# A helical minibinder against a Helicobacter methyltransferase G

The binder covered a mostly helical face of ribosomal RNA small subunit methyltransferase G from an unclassified Helicobacter. Leucines and isoleucines ran across this surface, with charged side chains and loops around them. Every structure and outcome here was computed, so read each effect on binding as a prediction, not a measurement.

Target sequence: MKLLSYIKLLLEWNKTHNLSGNLSLDDLKKQVLASIYPRHKLAPFKTCVDIGSGAGLPAVPLAITFPKSKFYLVEPRLKRVSFLNYIKLKLGLDNVSIFQKRIEECEFKDIDLITSRAVGSLELILELSKDIASKDTNYLLYKSKDYEVKDLKASFAIKKCDFTYVYFNKSARRMDV

Starting binder, 72 residues: SKAARAYWKEQKADLREFLRDLREFLRDLEANAGSKKTREIIKEVKELMKETREILAEVKAADAADADDDDD

This is the structural model for those sequences.
């Protein structure tokens, strides 16, 4: 129910703002599927920070399918935050909190899971999140379909749904030199 | 142990709830199937459901193994 309602709200948003060219309903359904595709492979977590949440992909579909986990959506742009707050209210997402900030301005501690889509390089994401992550923090990154995983001991790297999903623990990211 | 059984119970419940969400999504896709893109999405949802059932089976097997250890 809530996944389908989110798709409808996202379709209305895209039509009204024309931000990504006219994405069809099928394109948005595919984006929602892509957001939740790795869900069954994730270790349990209580808290998640999503860096650069945009219109809610991947974080809103994840939050809908993980109703017992807390999701902190970090997005600096006002129009996007306004839409995210509207979604939260409309869908009753009590497990979602939205922060109009850059991630480096946030004071989260000991976050279990960090998610990101379309935010810079792996190195940038790790730098931006260094103060909110602990040794037990896992990352789930939605990289381009052509992304090549190098010098990272990922728990998995899966090419599906036009993404490369990269899932790894902060402590396991050492590189052989 | 009792902690391990509580963990497996929680994981089983979690995966079953996810499968219900996927069935609902699939039902809507099938009710509105008319395009090649929608049929492709249906195939991917069915694959995700299959993978989720496989993980659920592994969780059930792990739970059963812990129950056998507790018979000591």
């Amino acid at each position: 129910m809530k996944l389908l309602s989110y798709i409808k709200l996202l379709l209305e948003w895209n039509k009204t703002h024309n931000l990504s060219g006219n994405l069809s309903l099928d394109d948005l359904k595919k984006q929602v599927l892509a957001s939740i595709y790795p869900r069954h492979k994730l270790a349990p977590f209580k808290t998640c920070v999503d860096i650069g949440s945009g219109a809610g992909l991947p974080a809103v579909p994840l939050a809908i399918t993980f109703p017992k986990s807390k999701f902190y959506l970090v997005e600096p742009r006002l129009k996007r935050v306004s839409f995210l707050n509207y979604i939260k209210l409309k869908l009753g997402l009590d497990n979602v909190s939205i922060f109009q900030k850059r991630i480096e301005e946030c004071e989260f501690k000991d976050i279990d899971l960090i998610t990101s889509r379309a935010v810079g390089s792996l190195e940038l994401i790790l730098e931006l999140s260094k103060d909110i992550a602990s040794k037990d923090t896992n990352y789930l990154l939605y990289k381009s379909k052509d992304y090549e995983v190098k010098d990272l001991k990922a728990s998995f790297a899966i090419k599906k749904c036009d993404f490369t999903y990269v899932y790894f623990n902060k402590s396991a990211r050492r590189m052989d030199v | 142990s009792k902690a391990a059984r509580a963990y497996w119970k929680e994981q089983k419940a979690d995966l079953r709830e996810f499968l219900r969400d996927l069935r609902e999504f699939l039902r809507d896709l099938e009710a509105n199937a008319g395009s090649k893109k929608t049929r492709e999405i249906i195939k991917e949802v069915k694959e995700l459901m299959k993978e989720t059932r496989e993980i659920l089976a592994e969780v059930k097997a792990a739970d059963a193994a812990d129950a056998d250890d507790d018979d000591d």

Binder helix 1 lay across the target from Pro44 to Met1, while helix 2 ran from the target's Asp26 past Leu33 to His40. Each round edited the baseline, meaning the best design so far.

## The middle of helix 1 and the start of helix 2

In round 1, Asp21His/Ile41Leu improved predicted binding, and both edits entered the baseline. Binder Asp21 had only grazed the target's Thr65, whereas histidine packed against Thr65 and Leu3. Binder Leu41 kept isoleucine's contact with target Lys30 and added Lys29. A ring plausibly suited the partly nonpolar patch at Leu3 better than a carboxylate, although neither edit was tested alone.

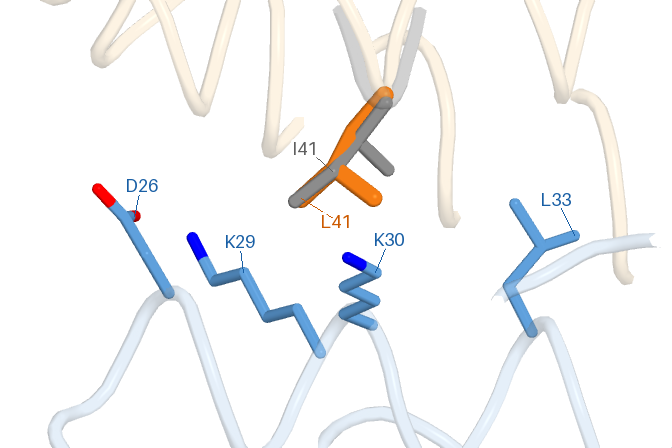
Ile41Leu near target Asp26, Lys29, Lys30 and Leu33, with the old side chain gray, the new one orange and target residues blue. Each close-up shows one of several predicted models, with close polar atoms joined by dashes; the discussion ignores those that don't recur across predictions.

Round 2, Phe18Met/His21Phe/Lys46Glu, made the design far less likely to bind, by the model, and left no reliable pose. Binder Phe18 had sat among the target's Ile36, Arg39, His40 and Thr65, and His21 against Leu3 and Thr65. Binder Lys46 had no lasting contact. Losing the ring at 18 was a reasonable suspect, but the three effects could not be separated.

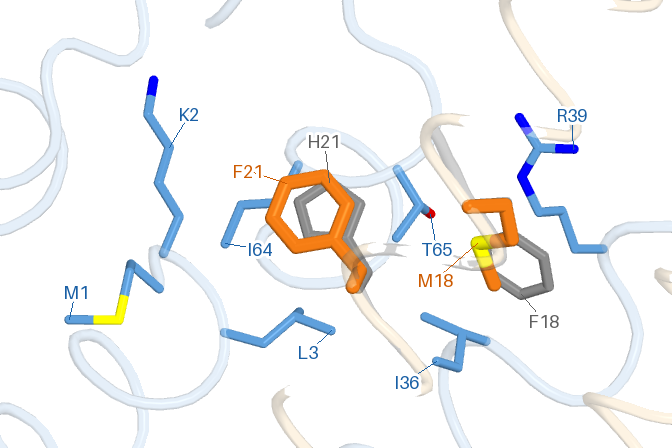
Phe18Met/His21Phe laid onto the earlier pose, near target Leu3, Ile36, Arg39, Ile64 and Thr65.

Round 3 introduced Ser35Lys/Lys37Gln/Leu41Phe, which was computed to be strongly unfavorable. Binder Ser35 lost its hydrogen bond to target Asp26, as did the unedited Thr38. Neutral glutamine at 37 gave up lysine's packing on target Asp26 and its salt bridge to Asp27. Binder Phe41 met the same two lysines as leucine had, so the lost polar contacts offered the most visible explanation.

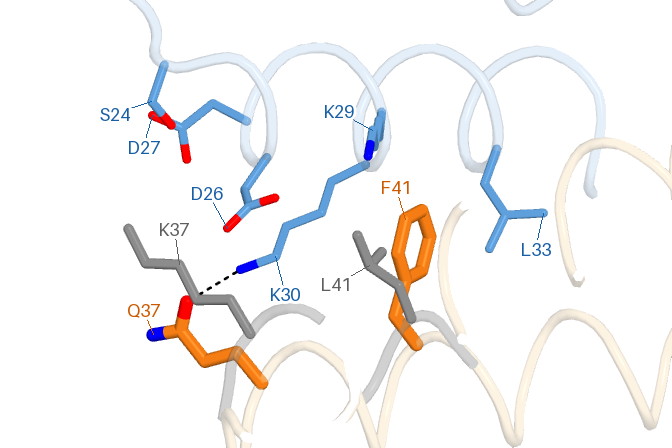
Leu41Phe and Lys37Gln beside target Asp26, Asp27, Lys29, Lys30 and Leu33.

With Glu10Val/Phe18Leu/His21Ser in round 4, predicted binding fell sharply and the model could not place the binder with confidence. The edits removed the carboxylate that paired with target Lys68 and both rings facing the Thr65 region. Smaller side chains probably left that surface underfilled, though no single edit could be blamed.

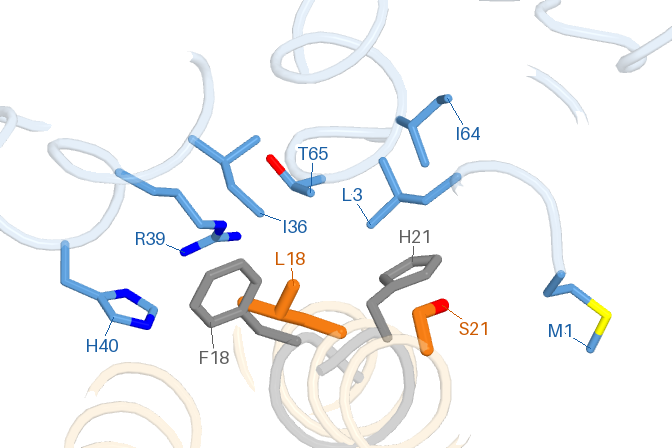
Phe18Leu/His21Ser near target Leu3, Ile36, Arg39, His40 and Thr65.

## Around the target's His40 and N-terminus

Round 5 made one edit, Gln11Arg, and the design was more likely to bind, by the model. Glutamine had held no consistent contact, but the longer arginine hydrogen-bonded to the backbone of target His40. Binder Leu15, Glu17 and His21 also picked up packing on target His40, Pro67 and Ile64, respectively, while the salt bridge from binder Glu10 to target Lys68 disappeared. This suggested that helix 1 had settled differently. Arg11 was carried forward.

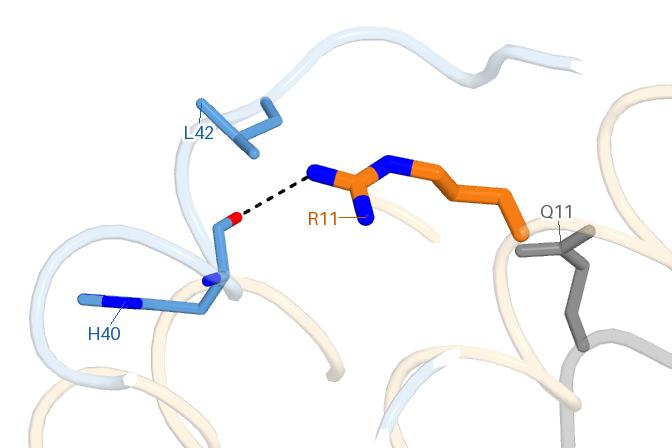
Gln11Arg beside target His40 and Leu42.

Arg11Asn/Phe25Leu, in round 6, greatly reduced predicted binding. The short asparagine lost the bond to target His40, and binder Asp14 lost its salt bridge to target Arg39. Binder Phe25 had spanned the target's Met1, Leu4, Ile7, Lys29 and Leu33, whereas leucine just brushed Leu4 and Ile7. That broad nonpolar patch seemed to need a larger side chain, but either edit could have contributed.

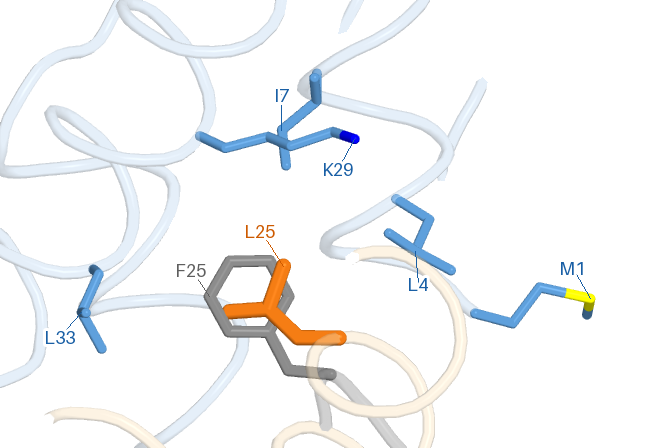
Phe25Leu among target Met1, Leu4, Ile7, Lys29 and Leu33.

Round 7, Glu24Lys/Glu51Met, was computed to be unfavorable. Binder Lys24 packed on target Met1 as glutamate had, but methionine at 51 did not replace glutamate's hydrogen bond to target His40. Binder Thr52 bonded to that histidine instead, and Arg11 and Leu15 lost their contacts with it. Disruption around His40 was a plausible cause, although the charge reversal at 24 could not be excluded.

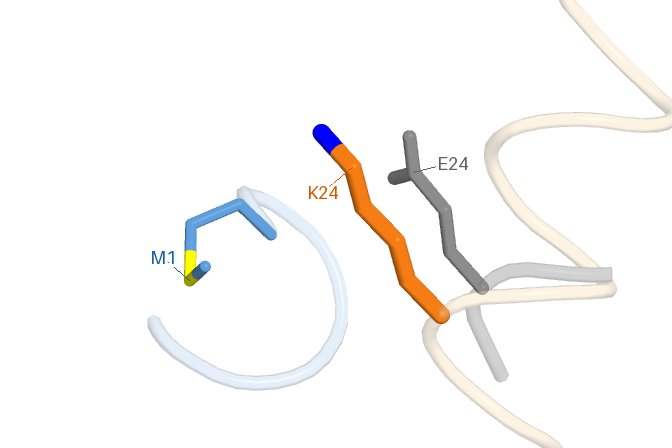
Glu24Lys next to target Met1.

## The Asp26 edge and the Ile64–Thr65 patch

In round 8, Thr38Ile alone improved predicted binding and joined the baseline. Threonine had hydrogen-bonded to target Asp26, while isoleucine simply packed against it. Perhaps burying more surface outweighed an exposed hydrogen bond, for which water competes, but the contacts did not settle the reason.

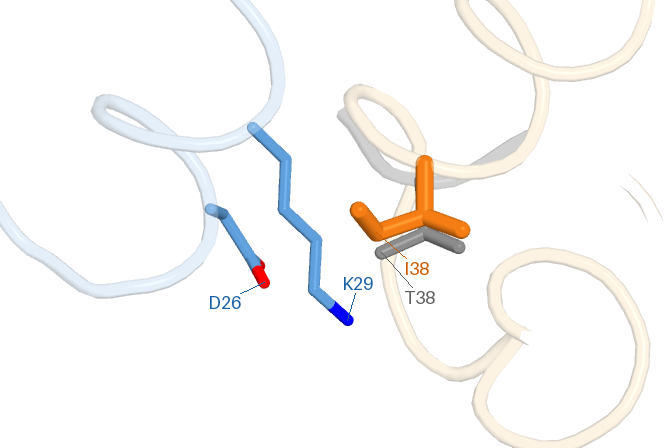
Thr38Ile beside target Asp26 and Lys29.

Round 9 combined His21Phe/Glu24Asp/Ile38Val, and predicted binding was reduced. Binder Phe21 still packed on target Ile64 and Thr65, but it had no polar group to keep the hydrogen bond that histidine now made to the Ile64 backbone. The shorter Asp24 hardly reached target Met1, and Val38 stayed on target Asp26 with one carbon fewer. Several small losses may have added up.

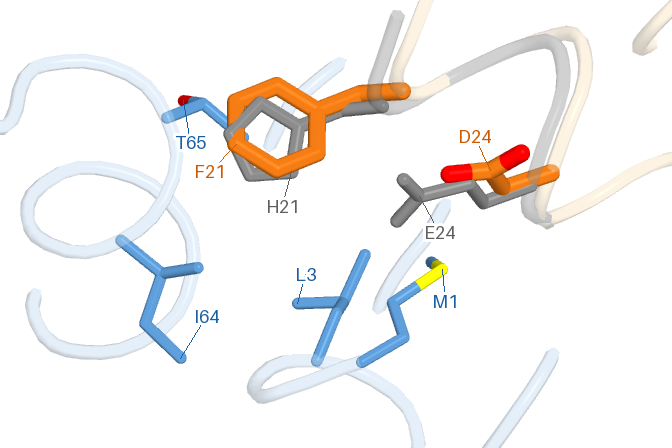
His21Phe/Glu24Asp near target Met1, Leu3, Ile64 and Thr65.

## Helix 1 against Arg39, His40 and Pro67

Round 10 tried Asp14Gln/Glu17Trp/Phe18Trp, which was computed to be highly unfavorable and gave no dependable pose. Binder Asp14 had formed a salt bridge with target Arg39, which glutamine could not do. The tryptophans replaced side chains lying on target Pro67 and among Ile36, Arg39 and His40. Crowding, the lost charge or both could have been responsible.

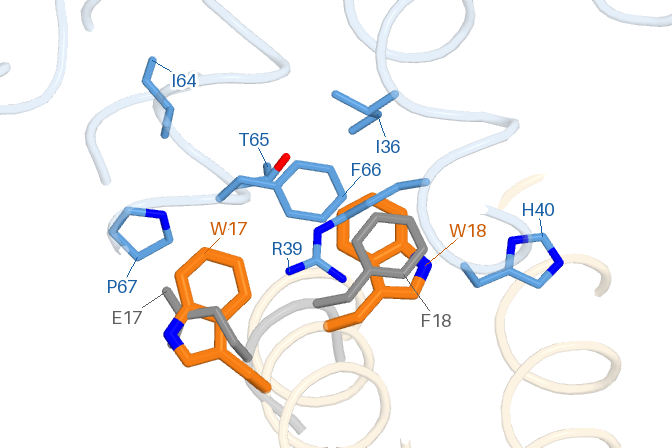
Phe18Trp and Glu17Trp near target Ile36, Arg39, His40, Thr65 and Pro67.

Arg11Glu, in round 11, left the design less likely to bind, by the model. Arginine had bonded to the backbone of target His40 and packed on Pro44, and glutamate did neither. Binder Asp14 also switched from target Arg39 to Lys68. Since glutamine and asparagine had likewise made no stable contact here, the site appeared to favor a long, positively charged hydrogen-bond donor.

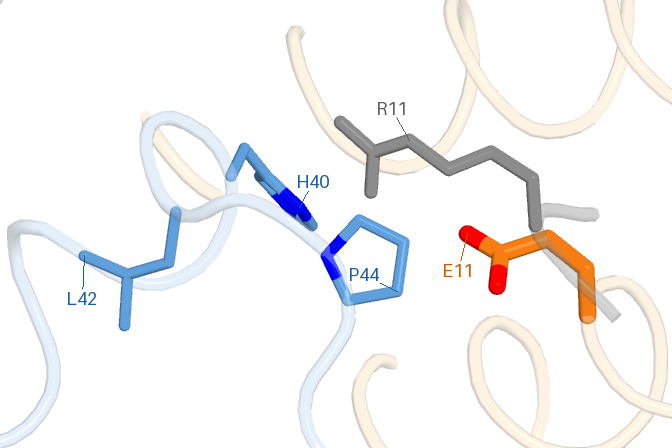
Arg11Glu near target His40, Leu42 and Pro44.

Round 12 tested Phe18Asn by itself, and predicted binding dropped steeply, with no trustworthy pose remaining. Phenylalanine had packed against target Ile36, Arg39 and His40, a mix of aliphatic surface and flat groups that suits an aromatic ring. A small polar amide presumably could not fill that space.

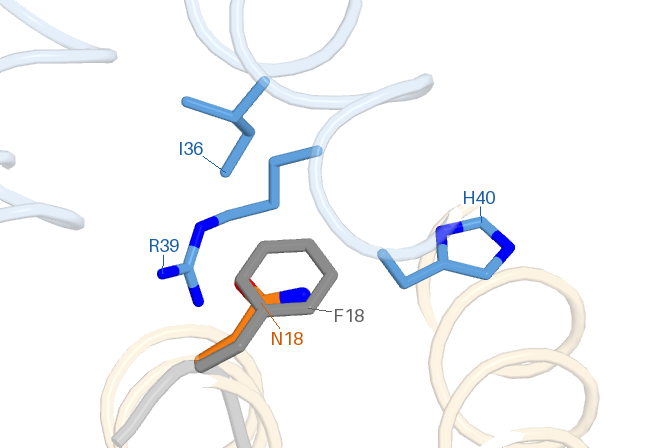
Phe18Asn beside target Ile36, Arg39 and His40.

## The nonpolar center and its rim

Round 13, Leu15Ile/Glu17Ile/Leu41Met, was computed to be favorable, and all three edits passed into the baseline. Binder Ile15 gave up leucine's contact with target His40, while Ile17 offered target Pro67 a nonpolar partner in place of glutamate. The longer, flexible Met41 kept target Lys29 and Lys30 and also reached Leu33. Better hydrophobic packing could explain the gain, which came despite binder Ser35 losing its bond to target Asp26, but no edit earned individual credit.

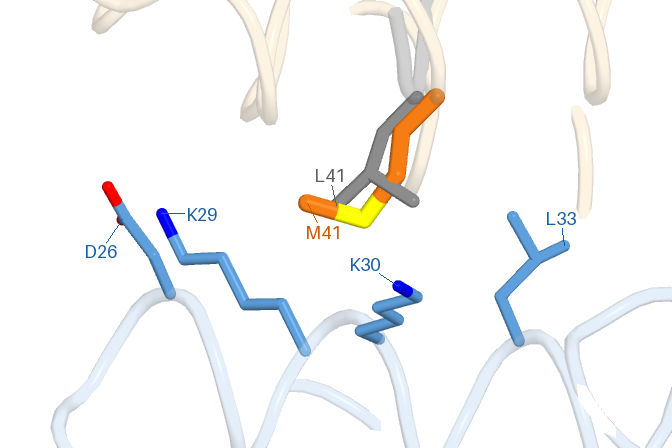
Leu41Met near target Asp26, Lys29, Lys30 and Leu33.

After Phe18Val in round 14, the design was much less likely to bind, by the model, and its placement was again uncertain. Valine was nonpolar but probably too short to cover target Ile36, Arg39, His40 and Thr65 as the ring had. Taken with the methionine, leucine, tryptophan and asparagine variants, this suggested that shape mattered as well as hydrophobicity.

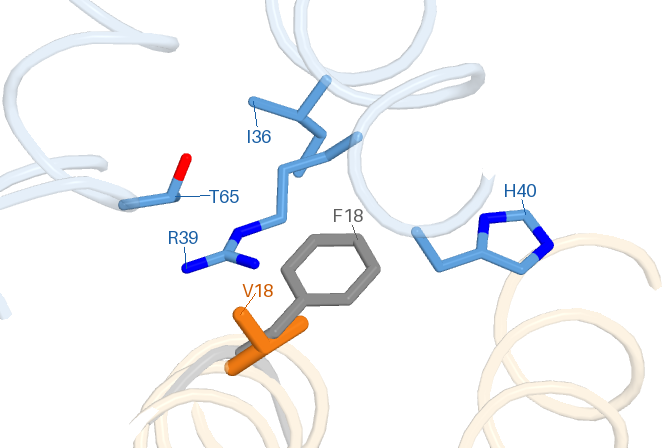
Phe18Val laid onto the earlier pose, near target Ile36, Arg39, His40 and Thr65.

Glu24Gln, in round 15, left predicted binding essentially unchanged, so glutamate stayed. Glutamine packed on target Met1, which glutamate by then only skimmed. Neither that closer contact nor the lost charge seemed to matter much.

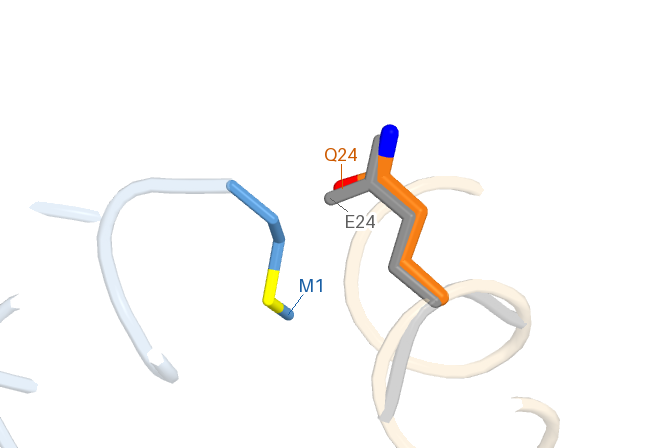
Glu24Gln next to target Met1.

## What this target wants from a binder

The best design came from round 13 and carried Gln11Arg/Leu15Ile/Glu17Ile/Asp21His/Thr38Ile/Ile41Met relative to the start. Its modeled interface was confident and its predicted binding greatly improved.

Final binder: SKAARAYWKERKADIRIFLRHLREFLRDLEANAGSKKIREMIKEVKELMKETREILAEVKAADAADADDDDD

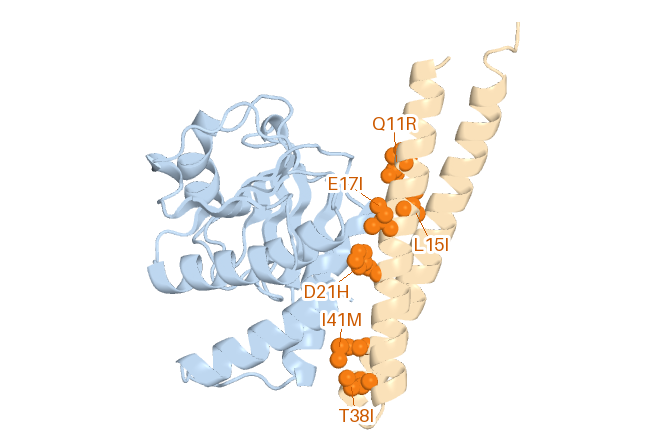
The final complex, with the target pale blue, the binder pale orange and side chains that differ from the start as orange spheres.

The predictions favored two phenylalanines on binder helix 1: Phe18 among target Ile36, Arg39, His40 and Thr65, and Phe25 over target Leu4, Lys29 and Leu33. Evidence was firmest at 18, where every variant with a replacement lost its pose. Between them, binder His21 combined ring packing with a hydrogen bond to the backbone of target Ile64.

Single edits supported arginine at binder position 11, near target His40 and Pro44, and isoleucine at 38, against target Asp26. Nonpolar Ile17 and Met41 were favored only as part of a group. The best model also retained binder Asp14 against target Arg39, Lys37 against target Asp27 and Glu51 against target His40.

The predictions argued against replacing Phe18 or putting an acid at 11. Less directly, they discouraged shrinking Phe25 or removing those polar partners. Binder position 24, at the rim, accepted glutamate and glutamine about equally.